Student: The target is a PRC-barrel domain-containing protein from Archaea, and the sequence may be just one domain of it. The binder is an 81-residue minibinder.
Target sequence: MSAVNPTVFHMLERLVGKRVLAVINRDFGYEGLLAVVSHEPPGVWLTESEAVILRSTVVSPIPQIVNREPKGDIFLHLDAIQRLESVSEGKPSARR
Starting design: NHFRMNLPIAFAALSPEARRRVFRILRRLYRALQALPSGPKRLRVRFNDRGEMVVRLEVENPTPEILELARELERIERAAR

In silico complex, binder last:
């Protein structure tokens, strides 16, 4: 089992209570409130979550959310997450 | 003064309402701990093979809010037995 860098856990813990976008791949992700950071298995629990479809093009390479589906409470293993970013107030994001 | 708690909660057995309360309490604990002077790791959550959420809290000189949140979490654990 590979160990997750402790700095990653510290960064995730600072995001608890904020809405985040967890990108799974170029086309897909989950947006929701980060409720819990799990150390074993390493992952995050999101609440009030939505599955989101992402689109980008050659002309508009920054991915945009084009569809949303409510999913409620969901657990995401860190190894499934390509990147995770804040979308809540006080941070620059596509959702402010 | 050192406070320590290691609480296995039958998370899979919680009602949706109790689960939401656990998440709210944990969110408030994260925030309350961030307001204290820095330290390495003060709140850790793990999920074991039995589906239990194991909450480990260690904190020096806890505030009354932290102690109250810990007591709320213990009450949820007792009710889930």
How does the starting design sit on the target?

Tutor: It uses one helix, a strand and a loop. From the binder's first helix, F23 covers target residues A35, V36, W45 and T47, R27 lies over V16 and G17, Y30 sits against E13 and V16, and the side chain of Q34 hydrogen-bonds to the backbone of E13. Binder strand 2 runs along the target's V36 to E40 stretch: V45 and F47 share backbone hydrogen bonds with H39 and E40, V45 also rests on V36 and F47 on S38, R44 lies on H39, and R46 forms a salt bridge with E40. In a loop, F11 leans on W45. One caution: everything here, structures and binding effects alike, is computed, not measured.

Student: Start with V45, which touches V36 and pairs with H39 through its backbone. Suppose someone swapped in V45S. Would that be an upgrade for binding?

Tutor: No, a downgrade, and the predicted loss is large. The model can't place S45 reliably, so there are no new contacts to read. Serine is smaller than valine and probably fills less space against V36. The starting design remains the best design so far.

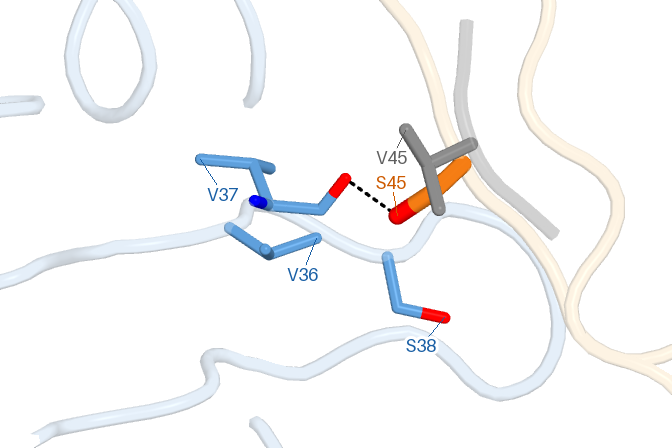
The V45S replacement near target residues V36, V37 and S38, with the old side chain gray, the new one orange and the target's residues blue. The close-ups each come from a single predicted structure, whose polar contacts are dashed; the text counts only contacts that most of the models share.

Student: Next, the helix. Y30 sits against E13 and V16, and Q34 bonds to the backbone of E13. I'm planning to introduce Y30F and Q34A together. What happens to binding?

Tutor: Binding is predicted to decrease, plainly. Neither new residue gets a dependable position. Both replacements remove polar groups, which may matter beside E13, but as a pair they can't be told apart. The starting design is kept.

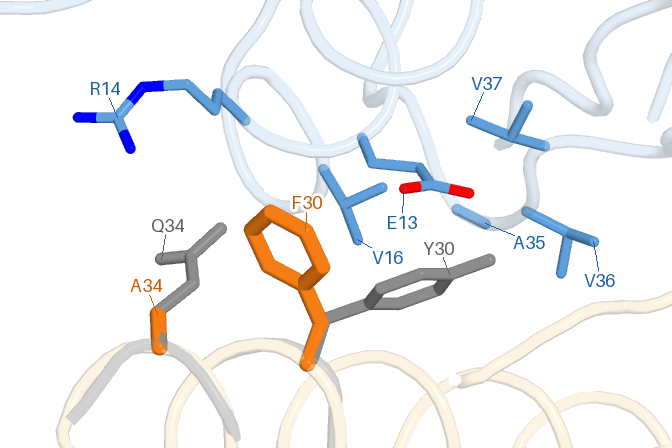
The Y30F and Q34A replacements, laid onto the earlier design's pose, near target residues E13, R14, V16, A35, V36 and V37.

Student: Now K41E with F47W. K41 has no steady contact with the target, while F47 rests on S38 and pairs with E40 through its backbone. Is the interaction with the target likely to be reinforced by this pair?

Tutor: No, it is likely left as is, by the prediction. W47 keeps the backbone bond to E40 and now lies against P41 and W45, E41 still touches nothing steadily, L26 gains contact with V36, and Y30 gains a side-chain bond to the backbone of V37. Tryptophan is also large and aromatic, which may be why it is tolerated. The contacts don't explain why the gains bring no improvement. The pair isn't carried forward.

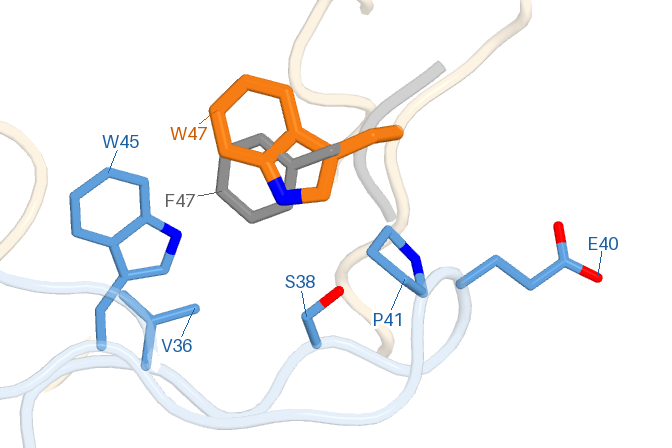
The F47W replacement near target residues V36, S38, E40, P41 and W45.

Student: In the best design so far, L26 only grazes V36. Suppose someone swapped in L26I. Would that be an upgrade for binding?

Tutor: No, more of a wash in the prediction. I26 makes fuller contact with V36, and M53 of the binder now reaches V36 too. Isoleucine and leucine are both greasy and equal in size, so a small effect is plausible. The starting design still stands.

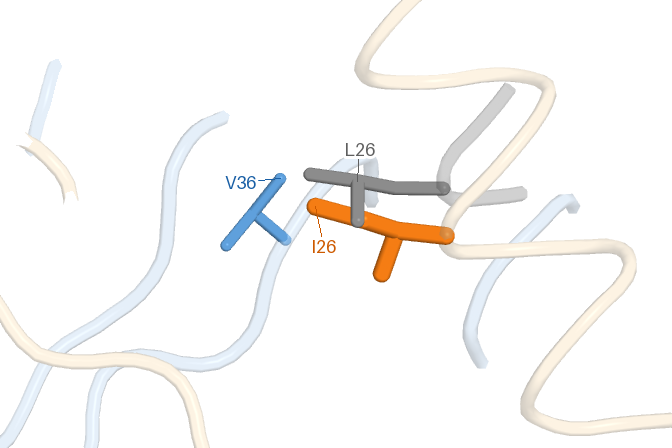
The L26I replacement near target residue V36.

Student: Two arginines next: R19, which has only slight contact with D73, and R27, which lies over V16 and G17. I'm planning to introduce R19Q and R27L. What happens to binding?

Tutor: Binding is expected to decrease, a plain loss. The model is unsure where either new side chain goes. Two positive charges disappear, one of them near the acidic D73, and that may contribute, though the pair hides which replacement matters. Neither is kept.

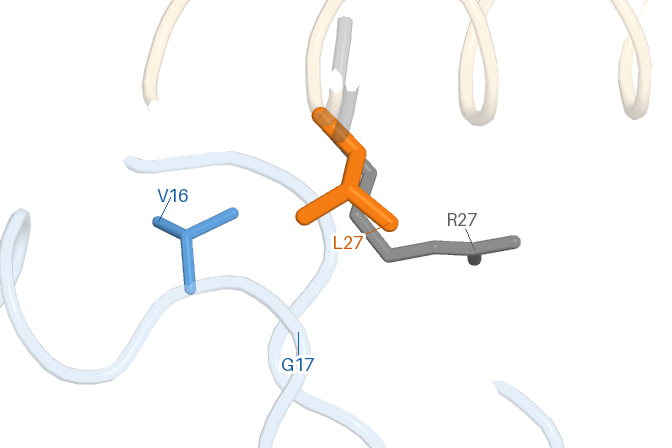
The R27L replacement near target residues V16 and G17.

Student: On the strand, R46 has its salt bridge with E40, and F47 rests on S38 beside its backbone bond to E40. Is the interaction with the target likely to be reinforced by R46Q and F47S?

Tutor: No, likely undermined: the prediction is plainly worse, with no trustworthy contacts for Q46 or S47. Glutamine has no charge to offer E40, and serine is far smaller than phenylalanine. Either could be at fault, and the best design so far is unchanged.

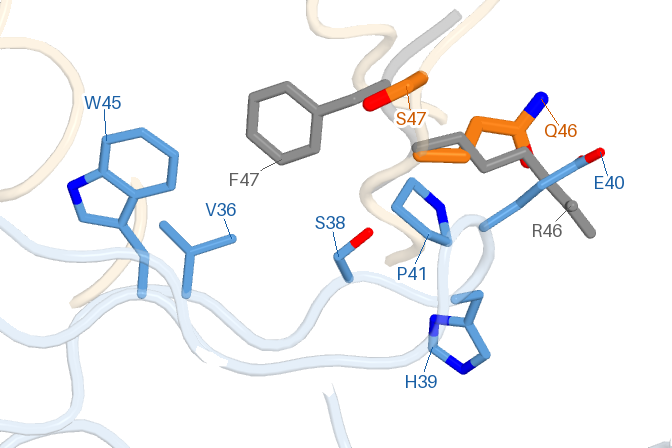
The R46Q and F47S replacements, laid onto the earlier design's pose, near target residues V36, S38, H39, E40, P41 and W45.

Student: Back to Y30, against E13 and V16, this time alone. Suppose someone swapped in Y30E. Would that be an upgrade for binding?

Tutor: No, a downgrade, plainly so in the prediction. E30 can't be located with any certainty. It would bring a negative charge close to the target's own acidic E13, and the two would likely repel. Y30 stays.

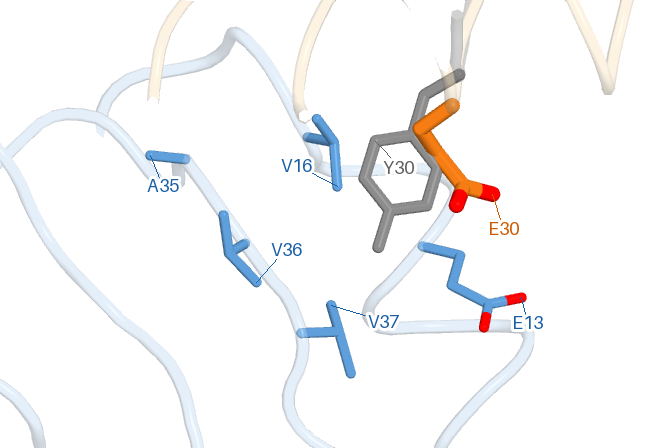
The Y30E replacement near target residues E13, V16, A35, V36 and V37.

Student: F23 covers A35, V36, W45 and T47, and V45 touches V36 and pairs with H39. I'm planning to introduce F23L and V45T. What happens to binding?

Tutor: Binding is predicted to decrease, again plainly, and the modelled placement of both residues is unreliable. Leucine lacks phenylalanine's ring, and threonine puts a polar group where valine was greasy. Either change could hurt, and this pair doesn't separate them. The starting design holds its place.

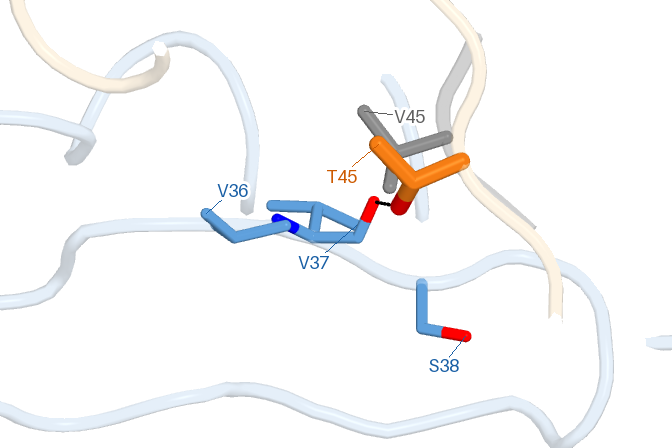
The V45T replacement near target residues V36, V37 and S38.

Student: What about V45T alongside Y30F instead? The old residues are the same Y30, on E13 and V16, and V45, on V36 and H39. Is the interaction with the target likely to be reinforced?

Tutor: No, likely undermined, and by a large margin in the prediction. Neither F30 nor T45 finds a firm position. V45T has now lost in two different pairings, which makes it suspect, but it hasn't been tried alone. Nothing carries forward.

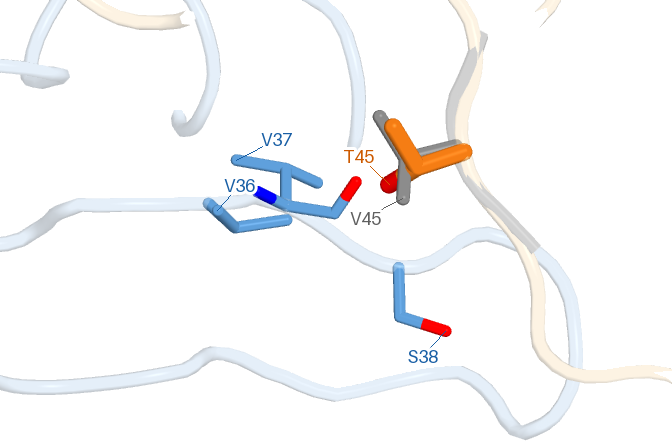
The V45T replacement, laid onto the earlier design's pose, near target residues V36, V37 and S38.

Student: Then R27, over V16 and G17, together with V45, still on V36 and H39. Suppose someone swapped in R27E and V45S. Would that be an upgrade for binding?

Tutor: No, a downgrade, and a large one by prediction. No contacts can be assigned to E27 or S45. V45S already carries a large predicted loss by itself, so the result says little about R27E. The starting design is retained.

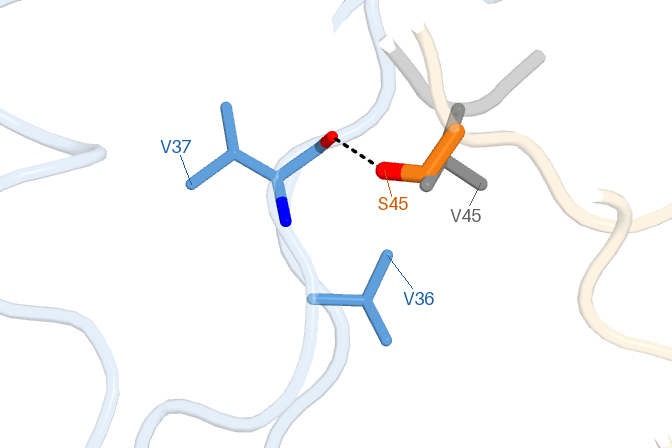
The V45S replacement near target residues V36 and V37.

Student: Two strand neighbors now: V45, on V36 with its backbone bond to H39, and F47, on S38 with its backbone bond to E40. I'm planning to introduce V45G and F47L. What happens to binding?

Tutor: Binding is expected to decrease, plainly. The model leaves both new residues without a settled position. Glycine has no side chain to set against V36, and leucine has no aromatic ring, so both positions probably cover the target less well. The blame can't be divided, and the pair is dropped.

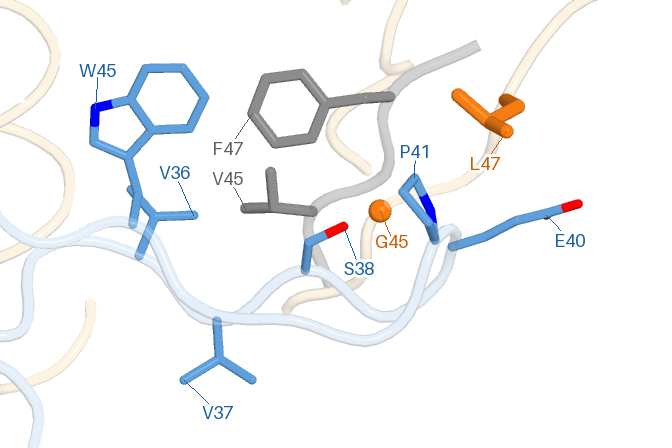
The V45G and F47L replacements, laid onto the earlier design's pose, near target residues V36, V37, S38, E40, P41 and W45.

Student: F11 leans on W45, and F47 rests on S38 and pairs with E40. Is the interaction with the target likely to be reinforced by F11Y and F47N?

Tutor: No, likely undermined, with a plain predicted loss and no clear position for Y11 or N47. Asparagine is smaller and polar, a poor stand-in for a greasy ring, whereas tyrosine at least stays aromatic. That makes F47N the likelier culprit, but it isn't proven. The starting design goes on.

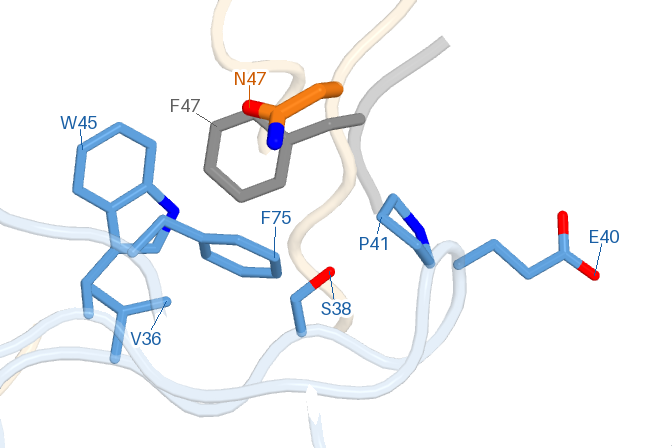
The F47N replacement near target residues V36, S38, E40, P41, W45 and F75.

Student: Y30 again, on E13 and V16, with R46 and its salt bridge to E40. Suppose someone swapped in Y30M and R46H. Would that be an upgrade for binding?

Tutor: No, a downgrade, and the predicted drop is large. Neither M30 nor H46 can be placed with assurance. Histidine is a weaker partner for E40 because it is often uncharged, and methionine lacks tyrosine's ring and hydroxyl. The two effects stay tangled, and neither replacement is kept.

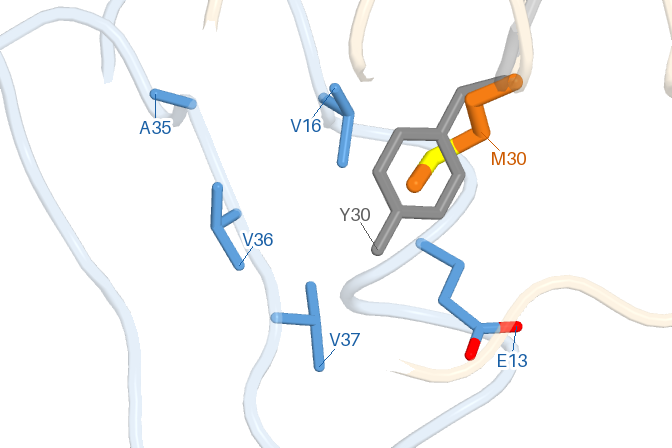
The Y30M replacement, laid onto the earlier design's pose, near target residues E13, V16, A35, V36 and V37.

Student: Next, F23, spread over A35, V36, W45 and T47, and R44, lying on H39. I'm planning to introduce F23V and R44K. What happens to binding?

Tutor: Binding is predicted to increase, and by a lot. V23 touches only A35, and K44 still lies on H39, but F11, F47 and M53 all gain contact with V36. The smaller valine may leave room for those residues to close in, though R44K came along and its share is unknown. Both replacements carry forward in a new best design so far.

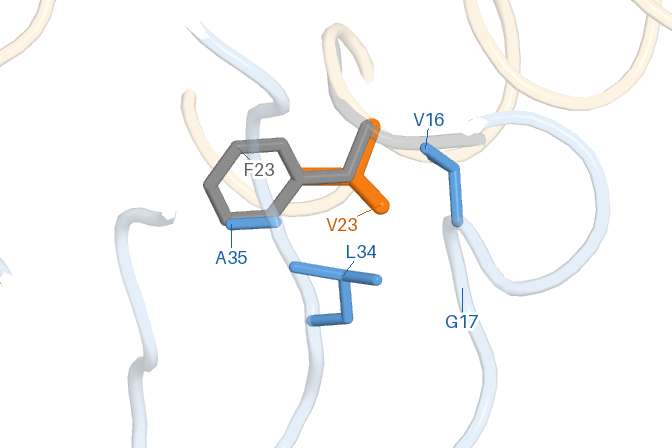
The F23V replacement, with the old binder laid onto the new pose, near target residues V16, G17, L34 and A35.

Student: In this new design R19 forms a salt bridge with D73, and L43 grazes E13. Is the interaction with the target likely to be reinforced by R19M and L43E?

Tutor: No, likely undermined, with a large predicted loss and no dependable contacts for either residue. Methionine can't form a salt bridge with D73, and an acid at 43 would sit near the acidic E13. Both are plausible causes, and they aren't separated. The design with V23 and K44 stays in front.

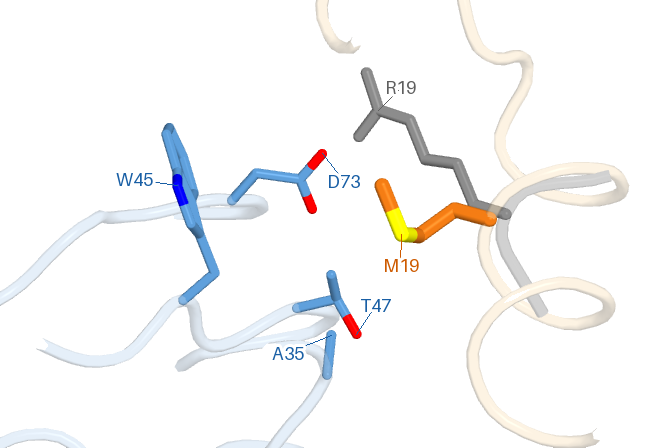
The R19M replacement near target residues A35, W45, T47 and D73.

Student: V23 now touches only A35. Suppose someone swapped in V23Y. Would that be an upgrade for binding?

Tutor: No, a downgrade, plainly, in the prediction, even though Y23 itself touches more: A35, V36, T47 and D73, with a hydrogen bond to D73. L26 also gains V36, R27 gains G17, and Y30 bonds to the backbone of V37. In exchange, R19 loses its salt bridge with D73, and F11 and F47 lose V36. The bulky ring probably disturbs its neighbors, so V23 is kept.

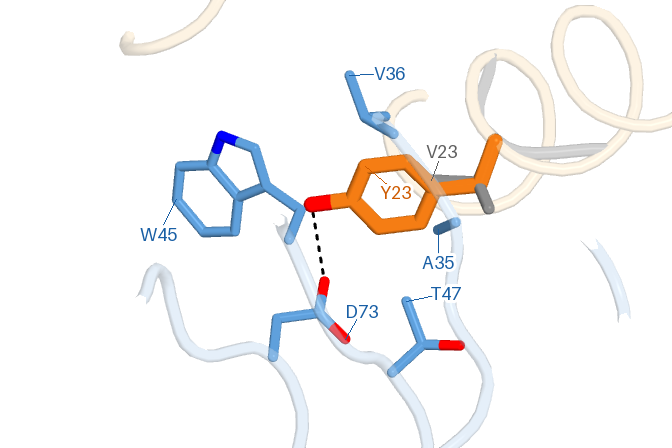
The V23Y replacement, with the old binder laid onto the new pose, near target residues A35, V36, W45, T47 and D73.

Student: In the best design so far, Q34 makes only slight contact with R14, while V45 touches V36 and pairs with H39. I'm planning to introduce Q34Y and V45N. What happens to binding?

Tutor: Binding is expected to increase, a plain gain. Y34 rests on H10 and hydrogen-bonds to E13. N45 keeps both V36 and the backbone bond to H39, and its side chain adds a bond to the backbone of V37. Both new side chains can hydrogen-bond while still covering the target, which probably helps, but the credit is shared. Both carry forward.

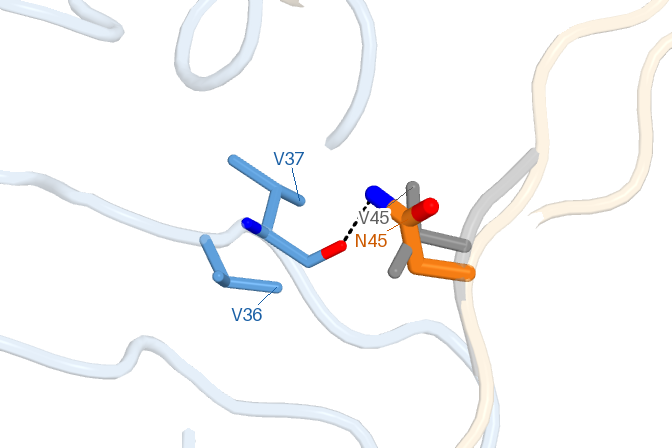
The V45N replacement near target residues V36 and V37.

Student: R27 now bonds to the backbone of V16 and lies on V16 and K18, although its charge is close to the like charge of K18. Is the interaction with the target likely to be reinforced by R27Y?

Tutor: No, likely undermined, and the predicted loss is large. Y27 has no reliable position. Tyrosine would remove the clash of charges, so that clash seems to cost less than losing arginine's long, polar reach to V16. R27 stays.

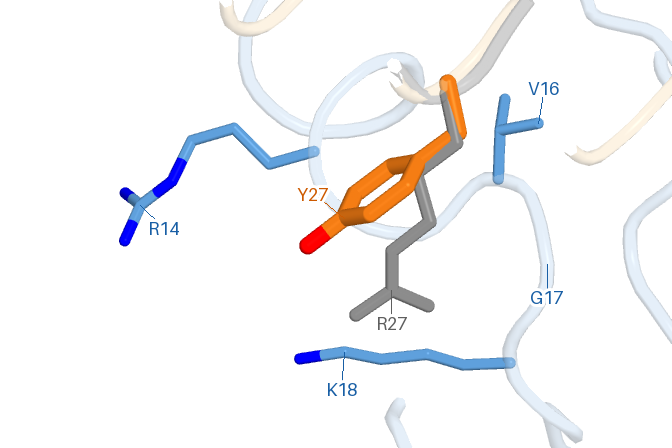
The R27Y replacement, laid onto the earlier design's pose, near target residues R14, V16, G17 and K18.

Student: And R19, in its salt bridge with D73? Suppose someone swapped in R19K. Would that be an upgrade for binding?

Tutor: Yes, an upgrade, a plain one by prediction. K19 makes the same salt bridge with D73. Keeping the positive charge explains why nothing is lost, but the listed contacts don't show why lysine does better. The replacement carries forward.

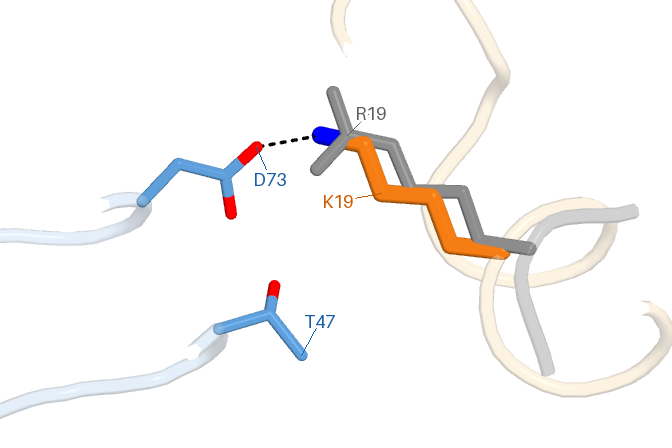
The R19K replacement near target residues T47 and D73.

Student: So which design is the overall best?

Tutor: The one that now holds F23V, R44K, Q34Y, V45N and R19K, predicted to bind far better than the starting design.
Final design: NHFRMNLPIAFAALSPEAKRRVVRILRRLYRALYALPSGPKRLKNRFNDRGEMVVRLEVENPTPEILELARELERIERAAR

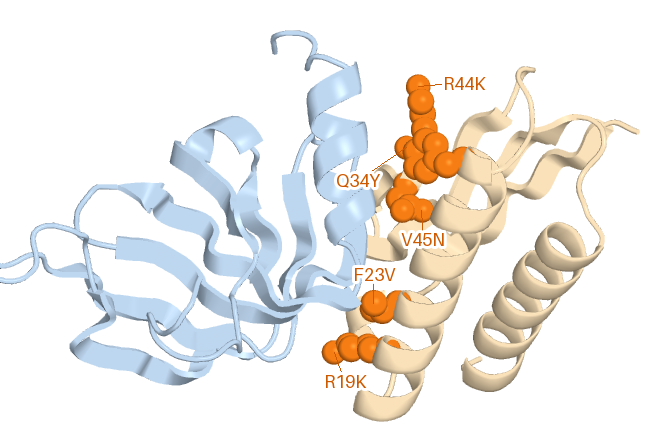
The whole final complex, with the target pale blue, the binder pale orange and the side chains that differ from the start shown as orange spheres.

Student: What does this target want from a binder?

Tutor: The predictions favor aromatic cover over the greasy patch around V36 and W45, supplied by F11 and F47. At 47, tryptophan holds level, while serine, leucine and asparagine all lose, though always in company. Position 23 beside A35 favors a small valine: tyrosine loses there even with extra contacts of its own.

At 45, the side chain should reach V36 without giving up the strand pairing with H39. Asparagine does so in a winning pair, while serine loses alone, and threonine and glycine lose in pairs.

Around the edge, charge and polarity count. Position 19 needs a positive charge for D73, with lysine favored over arginine. R27 should stay, since tyrosine fails there alone. R46 suits E40, though its replacements were only tried in pairs. Near E13, tyrosine looks good at 30 and 34, and an added acid is best avoided: Y30E loses by itself.

Finally, don't simply count contacts. The predictions favor side chains that let their neighbors keep their own.